Scientist: How does a nanobody hold a surface where greasy side chains sit right beside glutamates? It has to cover the hydrocarbon without leaving those charges buried and unpaired. The target is the probable RNA 3'-terminal phosphate cyclase-like protein from Arabidopsis thaliana.

Target sequence: MVMMKKMKGSQSFRQRLLLSTLSSTPISIDEIRADETIPGLRPHEVNLLRLLEIVTDDAVVDINETGTRLKYKPGTIVGGKNLVHSCSLSRSIGYYLEPLLLLGLFGKKPLSIRLKGITNDPRDASVDTFRSTTLNIIKRFGVPAEDLELKIEARGVAPNGGGEVLLTVPNIKTLSAVHWVEEGMVKKIRGTTFSTRVTSDFEHSMRFAARGIFNNLLPDVHIFQDHRAGAQAGKSPGYGISLAAETTTGCFISADTTVSCERPDETGELDVEKKERSPAEDTGVEVASWLLQEIEKGGVVDSTHQGLLFLLCALSEQDVSKVRVGTLSPYAVETLRNIKEFLGVKFAIKPDPLTGTVILKCTGSGLINLSRKLS

Starting nanobody: EVQLVESGGGLVQPGRSLTLSCAASGFTFSSYALGWYRQAPGKQRELVAAITSRSEIYADSVKGRFTISRDNAKNSIYLQMNSLRPEDTALYYCARGRKYYVVYMDVWGQGTQVTVSS

Predicted structure:
């Protein structure tokens, strides 16, 4: 009855824990960075295990002395209200949001949790991208829109964070299969710039540069400024921009980045505009260009959301899902392997060379939330 | 050299049908959106229909009567116009835009005249 799935290495740690928990499959992971100068689990990986202990009951976590071996027996997903978790600063809040969004859907109770840490970092999707794009992808699978929400209470960037978000996830019975192959046409672009402990002029520069690119493509472009001061500005200086395109068929394609200003120059001033080329303008151009490239790849999601899309298809009811994406990312290919390993779901993959896109089809595993409480 | 050449215009009676064609050359056809615009005398140019690789959009005034289609093998788009009305009288242009964008077009054909009168 208790068979542990044996695995090696540090790869896919987040997805392995997510899929272990959703499938009630105990796992044993050996050789976690065993050959590295600093072996074992990283702070953000240990912190993810702590988060799993908060949102589940009866999880068993056994880590050896060097952190090179983990035995994980998943608990029952409970969810709950008034939860608080301080995320490790070695990765952003976005590292934790990705698995948490899926786990919360299959909890005994709705999830309401505050996450503290880094809101914006280039290594993970930003909280802006989660709000503008990621939540909308999830809603396509039959998740109630009004109960799935992310609020940005404070912003924080590397190295010291100080940001805070409030995540609300409804508990559901099942995810619906989807037929989602039409990208449609771009109808509007929305964005958010932010700045913390630096001049808000960086936001103006990024916004102006990005609009210069989009003004040749469509008229409906709005990029909002989110300058934070005081306690809501976190503990480190930084700025960034998040952009999302919405299409006529309800697709969202996004791109974002963050620039962290590590410390003031020797004069103690944070006015980098006096001594540097205008890096904020370059940042605006780069993210706008990246957004255009993601749109041109085709598909119903951007390349960074392909993994989430496939997870949702594989977790859905036992019916056929069919989705179109652009060129598969390495993370998406890894996701397909993990899905097969844990859920036994295999995707049929058919390239469409006339459009440069790929069609994927699967029959969902039919995950049902049997512990769901209706009130 | 990028070219869009329209054909198929003419004089027709109300209630009849007409098919417009646009032959494209000088670019990778599948990488762009294409569409039909029209301009009646004294009016601004307006979108009639547009098509990306698989997605179609129509002006409200032509929905249900006009159909846009695309043949990638022939590098062509077509506009099937049924149940024509006098207010459909206009110069019809084929246009090209960036993939997935149909509001601002960067290449235009010379146009083909459609006149609907009894």
């Amino acid at each position: 009855m208790v068979m542990m799935k044996k695995m090696k290495g540090s790869q896919s740690f987040r997805q392995r824990l997510l899929l272990s928990t959703l499938s009630s499959t105990p796992i044993s992971i050996d050789e976690i960075r065993a050959d590295e100068t600093i072996p074992g689990l990283r702070p953000h990986e240990v912190n993810l295990l702590r988060l799993l202990e908060i949102v589940t009951d009866d999880a068993v976590v056994d880590i050896n002395e060097t952190g090179t071996r983990l035995k994980y027996k998943p608990g029952t997903i409970v969810g709950g209200k008034n939860l608080v978790h301080s995320c490790s600063l070695s990765r952003s809040i976005g590292y934790y949001l990705e698995p948490l969004l899926l786990l919360g859907l299959f909890g005994k109770k709705p999830l309401s949790i505050r996450l503290k840490g880094i809101t914006n970092d280039p290594r993970d999707a930003s909280v802006d991208t989660f709000r503008s794009t990621t939540l909308n992808i999830i809603k396509r699978f039959g998740v109630p829109a009004e109960d799935l929400e992310l609020k940005i209470e404070a912003r924080g960037v590397a190295p010291n964070g100080g940001g805070e978000v409030l995540l609300t996830v409804p508990n559901i019975k099942t995810l619906s299969a989807v037929h989602w192959v039409e990208e449609g046409m771009v109808k509007k672009i929305r964005g958010t710039t932010f700045s913390t402990r630096v001049t808000s002029d960086f936001e103006h520069s990024m916004r102006f540069a990005a609009r210069g690119i989009f003004n040749n493509l469509l008229p409906d472009v709005h990029i909002f400024q989110d300058h934070r001061a005081g306690a809501q500005a976190g503990k480190s200086p930084g700025y960034g921009i998040s952009l999302a395109a919405e299409t006529t068929t309800g697709c969202f394609i996004s791109a974002d980045t963050t620039v962290s200003c590590e410390r003031p120059d020797e004069t103690g001033e944070l006015d980098v505009e006096k001594k540097e080329r205008s890096p904020a303008e370059d940042t605006g151009v780069e993210v706008a260009s990246w957004l255009l490239q993601e749109i041109e790849k085709g598909g119903v999601v951007d390349s960074t959301h392909q993994g989430l899309l496939f997870l949702l298809c594989a977790l859905s009811e036992q019916d056929v899902s069919k989705v179109r994406v652009g060129t598969l990312s390495p993370y998406a290919v890894e996701t397909l392997r993990n899905i097969k390993e844990f859920l036994g779901v295999k995707f049929a993959i058919k390239p469409d060379p006339l459009t440069g896109t790929v069609i994927l089809k699967c029959t969902g595993s039919g995950l049902i939330n049997l512990s769901r409480k209706l009130s | 050299e990028v070219q869009l050449v329209e054909s198929g215009g003419g004089l027709v009676q109300p209630g009849r049908s007409l098919t417009l064609s646009c032959a494209a050359s000088g670019f990778t056809f599948s990488s762009y959106a294409l569409g039909w615009y029209r301009q009646a005398p004294g009016k601004q140019r307006e979108l009639v229909a547009a098509i990306t690789s698989r997605s179609e959009i129509y002006a409200d005034s032509v929905k249900g009567r006009f159909t846009i289609s695309r043949d990638n093998a022939k590098n062509s788009i077509y506009l099937q116009m049924n149940s024509l009305r006098p207010e459909d009288t206009a110069l019809y242009y084929c246009a090209r835009g960036r993939k997935y964008y149909v509001v601002y077009m960067d290449v235009w054909g010379q146009g083909t005249q459609v006149t609907v009168s009894s």

Colleague: Every structure and binding outcome here is a computer prediction, with nothing measured. Numbering is sequential along each chain, rather than by an antibody scheme. The binder's CDR3 lies against target helix residues, including L217, I295 and E296, while its CDR2 meets the target loop around M185.

Scientist: Binder Y101, in CDR3, rests against target V186, L217 and I295. Should I expect Y101W to boost binding?

Colleague: No, expect a decline, so the starting design remains the parent sequence, the best so far and the basis of the next trial. The variant has no reliable modelled placement. Tryptophan's double ring may be too bulky for this hydrophobic recess.

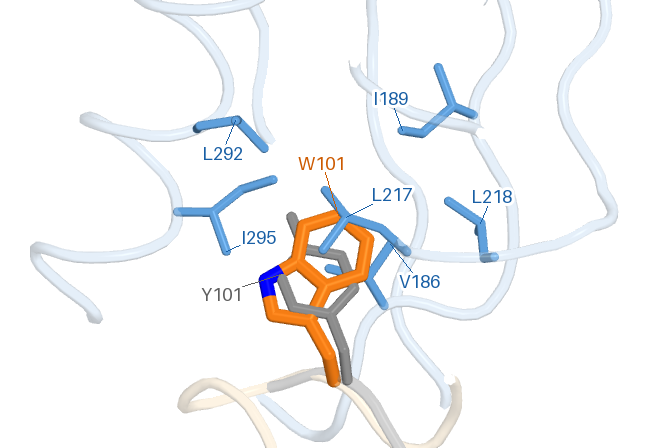
Y101W with target V186, L217, L292 and I295, showing the old side chain in gray, the new one in orange and target residues in blue. Here and below, any dashes link polar atoms that lie close in one sampled model; only those that persist from model to model count as bonds in the text.

Scientist: Y101F removes just the hydroxyl from that same tyrosine. Before I put it on the order sheet, tell me: does it hurt binding to the target?

Colleague: No, it's actually predicted to help, and it joins the parent sequence. F101 keeps the old contacts and adds target L218 and L292. Binder R98 also reaches target L292, and binder Y104 meets target N215. The recess probably suits a single ring with no hydroxyl to strip of water.

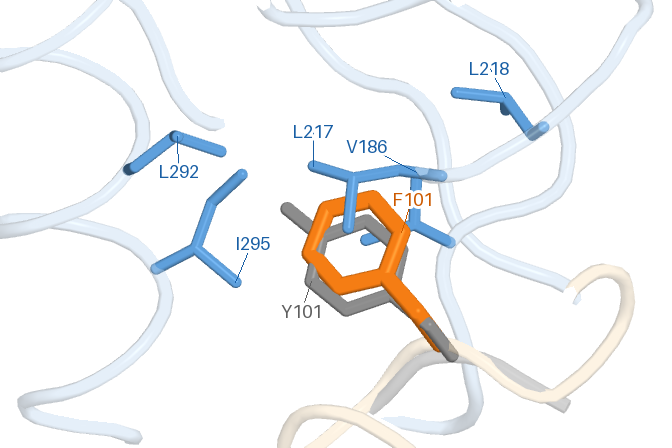
Y101F with target V186, L217, L218, L292 and I295.

Scientist: In CDR2, binder T52 leans on target M185. Does T52F make the association less stable?

Colleague: No, predicted stability is about the same, and T52 stays. F52 still meets M185, while contacts change elsewhere, including a new hydrogen bond from binder K99 to the backbone of target E296. The ring itself finds no additional partner, which may be why it adds nothing.

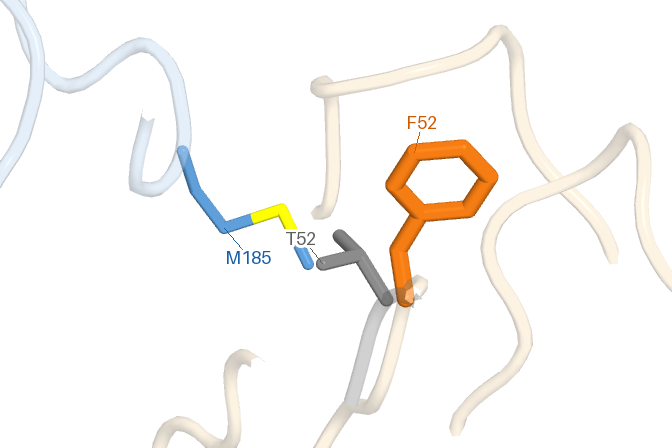
T52F with target M185.

Scientist: T52G removes the side chain touching M185 altogether. Estimate whether it improves, impairs, or maintains binding.

Colleague: It likely maintains binding, and the parent sequence is unchanged. G52 only grazes target M185, but binder S55 now touches that methionine. Since both a large residue and the smallest are tolerated, position 52 seems to contribute little that its neighbours cannot supply.

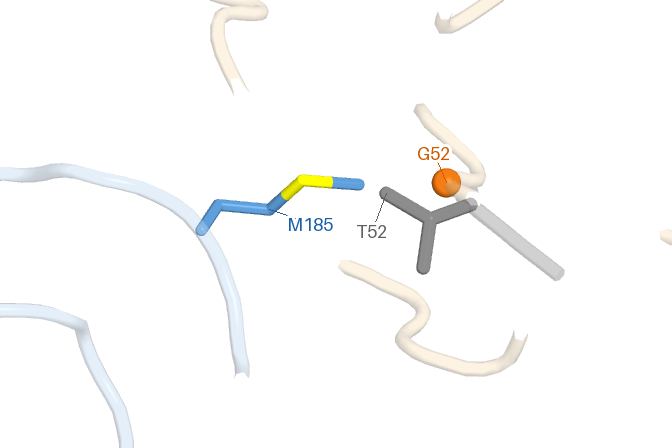
T52G with target M185.

Scientist: Binder S30, in CDR1, just brushes target L354. Assume S30W is introduced. Is binding predicted to drop?

Colleague: No, it's predicted to rise, and the mutation is carried forward. W30 lies against target L354 and T355. The broad indole presumably covers loop surface that serine is too short to reach.

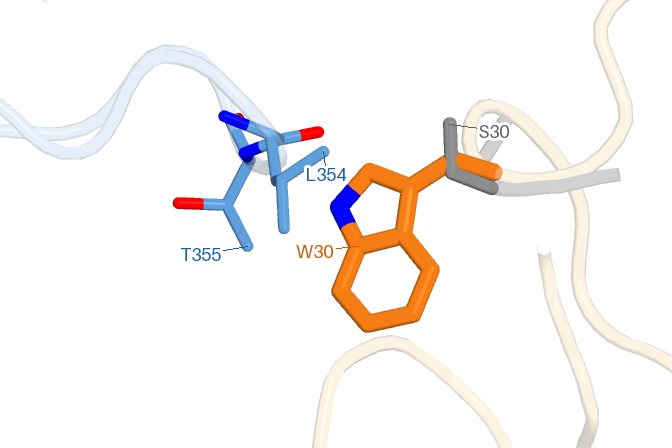
S30W with target L354 and T355.

Scientist: In the parent sequence, binder R54 in CDR2 forms a salt bridge with target E182 but sits near target R324, another positive charge. Should I expect R54K to boost binding?

Colleague: No, expect a large decline, so it isn't kept. No dependable bound arrangement emerges, leaving no contacts to explain the loss. Positive charge alone apparently cannot stand in for arginine here.

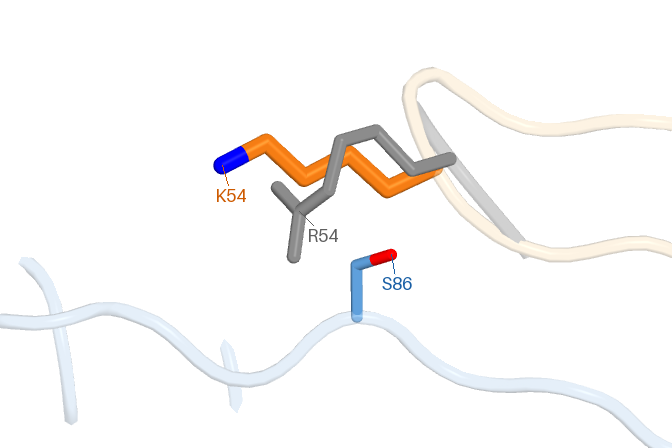
R54K with target S86, with the old binder laid onto the new pose.

Scientist: Next door, binder S53 lightly touches target E183 and T355. Before I order S53N, does it hurt binding?

Colleague: No, it's predicted to be essentially neutral, so S53 stays. N53 hydrogen-bonds to target E183 and binder R54 gains a salt bridge with target D352, while binder R98 loses its packing against target E296. The gains and the loss may offset each other.

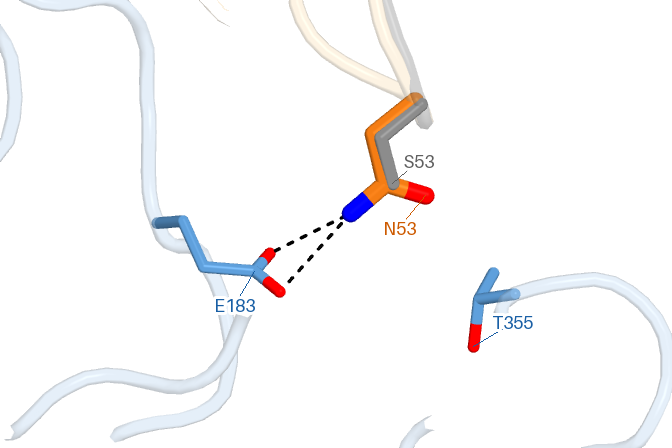
S53N with target E183 and T355.

Scientist: R54A removes both the binder's bridge to target E182 and its like-charge encounter with R324. Does it make the association less stable?

Colleague: Yes, the modelled association becomes less stable, and the parent sequence stands. A54 has no consistent partner, and the binder shifts. Its T28 and W30 gain contacts, but its S55 and I57 lose target G184 and M185, respectively. That loosening of CDR2 could account for the decline.

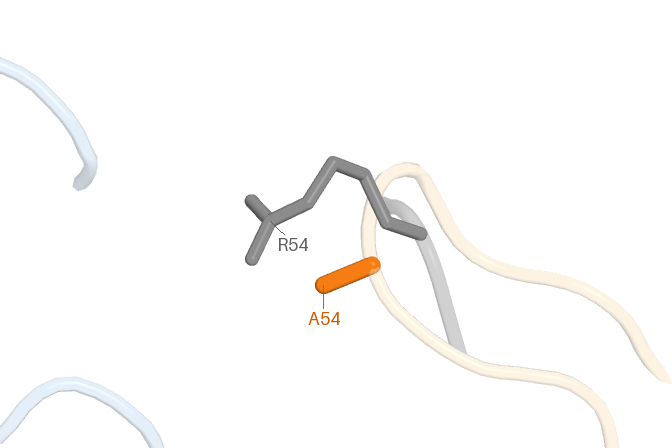
R54A, with the old binder laid onto the new pose and no target residue close enough to be drawn.

Scientist: R54G takes away those same arginine interactions. Estimate whether it improves, impairs, or maintains binding.

Colleague: It likely improves binding slightly, and G54 enters the parent sequence. It makes no lasting target contact, and binder R98 loses packing against target E296, so contacts don't explain the gain. Relief of repulsion can't be the whole reason, since alanine offers that too. Perhaps glycine permits a backbone shape that compensates for losing arginine, as alanine and lysine cannot.

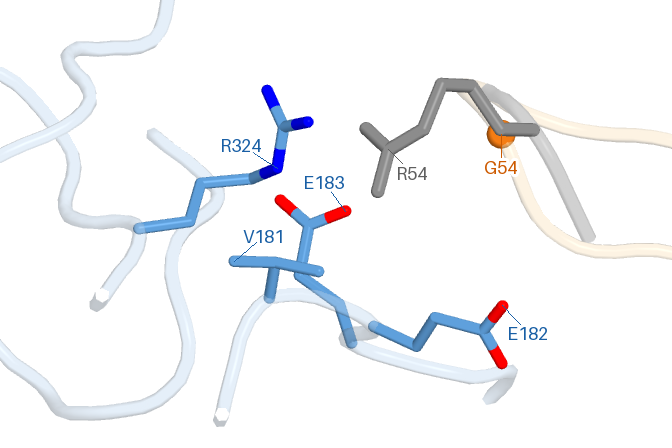
R54G with target V181, E182, E183 and R324.

Scientist: Binder S53 now hydrogen-bonds to target E183 and rests on T355. If S53A is introduced, is binding predicted to drop?

Colleague: No, it's predicted to stay level, and serine is retained. A53 keeps the T355 contact, and binder S55 picks up a hydrogen bond to E183, possibly replacing the lost one. Elsewhere, binder I57 and K99 gain contacts while V103 and Y104 lose some.

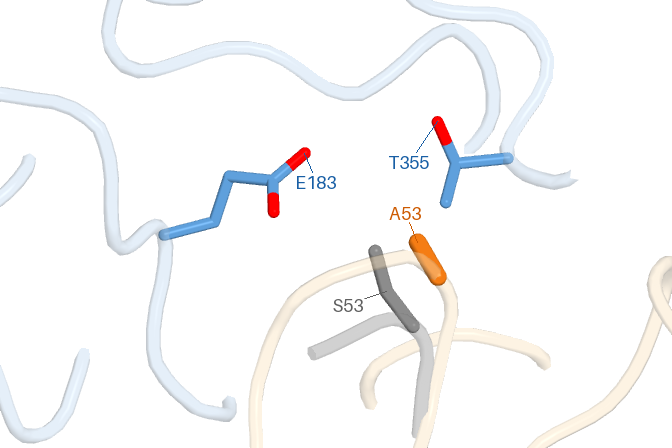
S53A with target E183 and T355.

Scientist: Binder R98, in CDR3, lies along target L217 and L292 and forms a salt bridge with E296, while binder S53 still meets target E183 and T355. Should I expect S53A+R98Y to boost binding?

Colleague: No, expect a steep decline, and neither mutation is kept. The binder can't be placed with confidence. Because S53A alone is neutral, R98Y is the likely cause. Arginine offers a hydrocarbon stem to the leucines and a positive tip to the glutamate, and tyrosine cannot supply that charge.

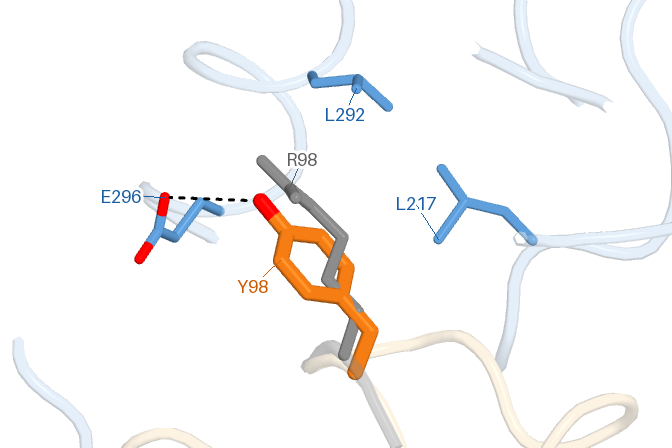
R98Y with target L217, L292 and E296.

Scientist: Binder S55 touches target G184 and hydrogen-bonds to its backbone, and binder V102, in CDR3, contacts target M185. Before S55I+V102I goes on the order sheet, does it hurt binding?

Colleague: Yes, predicted binding suffers, so the parent sequence stays. I102 still meets M185, but I55 loses the hydrogen bond and merely skims target T248. Binder I57 and R98 lose hydrophobic contacts, despite gains in CDR1. Losing the serine hydroxyl is a plausible cause, though this trial doesn't separate the mutations.

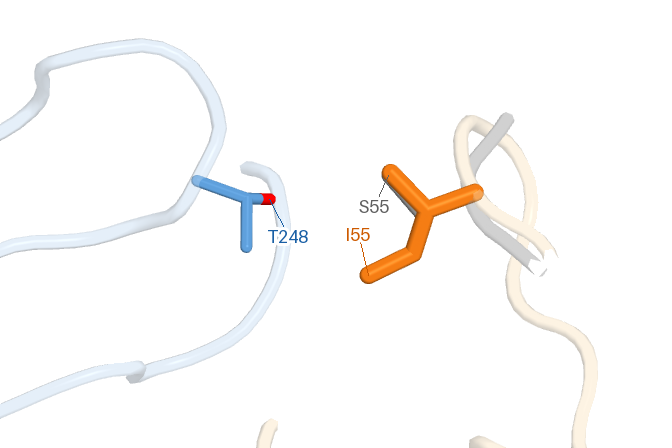
S55I with target T248, with the old binder laid onto the new pose.

Scientist: Binder E56, in CDR2, hardly reaches target M185, and binder S53 has its contacts with target E183 and T355. Does S53G+E56T make the association less stable?

Colleague: No, it's predicted to become slightly more stable, and both are carried forward. G53 only brushes T355, as T56 does M185, so the contacts offer no explanation. A more flexible loop or less negative charge near an acidic surface might help, but neither mutation can be credited alone.

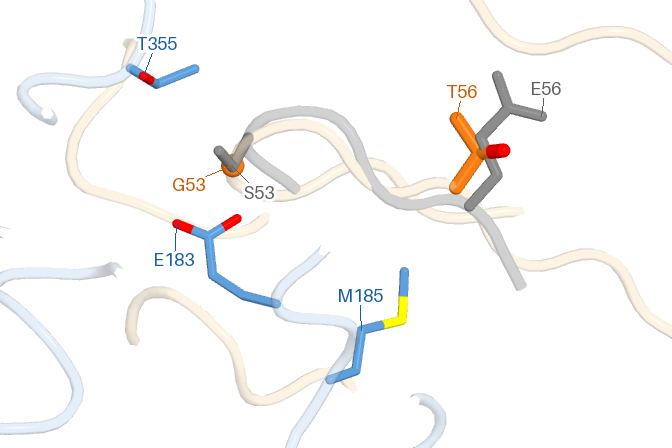
S53G+E56T with target E183, M185 and T355.

Scientist: Binder G53 now makes just that glancing contact with target T355. Estimate whether G53L improves, impairs, or maintains binding.

Colleague: It likely impairs binding, so glycine stays. L53 sits against T355, and hydrogen bonds form elsewhere, but binder K99 loses its bond to the backbone of target T355, and binder Y100 loses its packing against target E296. A bulky nonpolar group may disturb a spot that accepts small residues and polar asparagine.

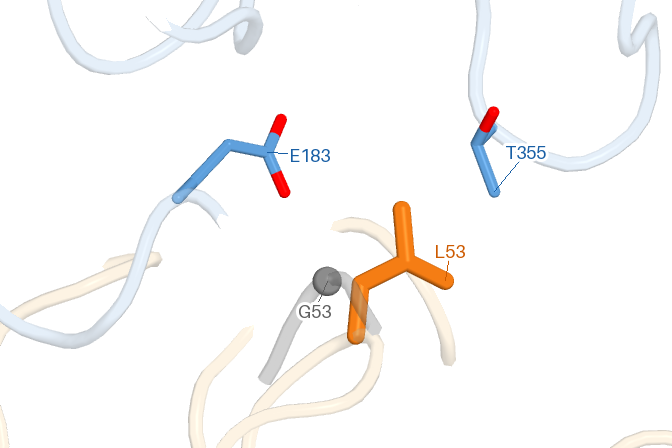
G53L with target E183 and T355.

Scientist: Which design ranks best overall?

Colleague: The one carrying S30W+S53G+R54G+E56T+Y101F. Its predicted binding is far better than the starting design's, with moderate confidence in the modelled interface.

Its sequence is: EVQLVESGGGLVQPGRSLTLSCAASGFTFWSYALGWYRQAPGKQRELVAAITGGSTIYADSVKGRFTISRDNAKNSIYLQMNSLRPEDTALYYCARGRKYFVVYMDVWGQGTQVTVSS

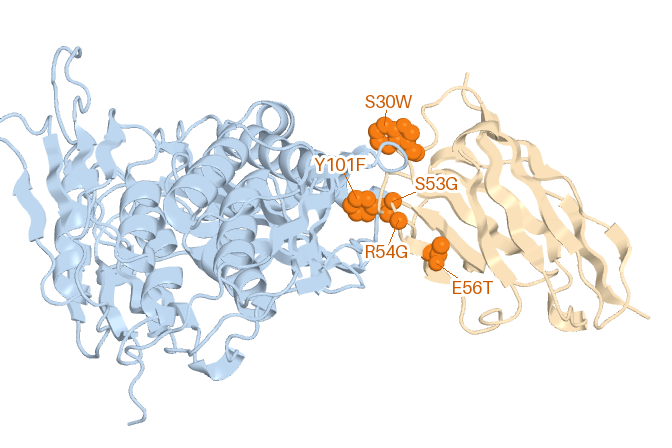
The whole final complex, with the target in pale blue, the binder in pale orange and side chains that differ from the start as orange spheres.

Scientist: So what does this target want from a binder?

Colleague: The predictions favor a largely hydrophobic CDR3 with polar groups placed to meet the glutamates. Binder 101 does best as phenylalanine, among target V186, L217, L218, L292 and I295, and binder R98 pairs with target E296. Binder Y100 hydrogen-bonds to target E183 and the V186 backbone, while binder V103 and Y104 cover target N215 through P219, though no trial varies those three residues.

Around that core, they favor tryptophan at binder 30 against the target's L354 loop, glycine at 54 and a small residue at 53, while 52 is tolerant. Serine at 55 is probably worth keeping for its bond to the backbone of target G184. They disfavor tryptophan at 101, lysine or alanine at 54 and leucine at 53, along with S55I+V102I and, by inference, tyrosine in place of R98.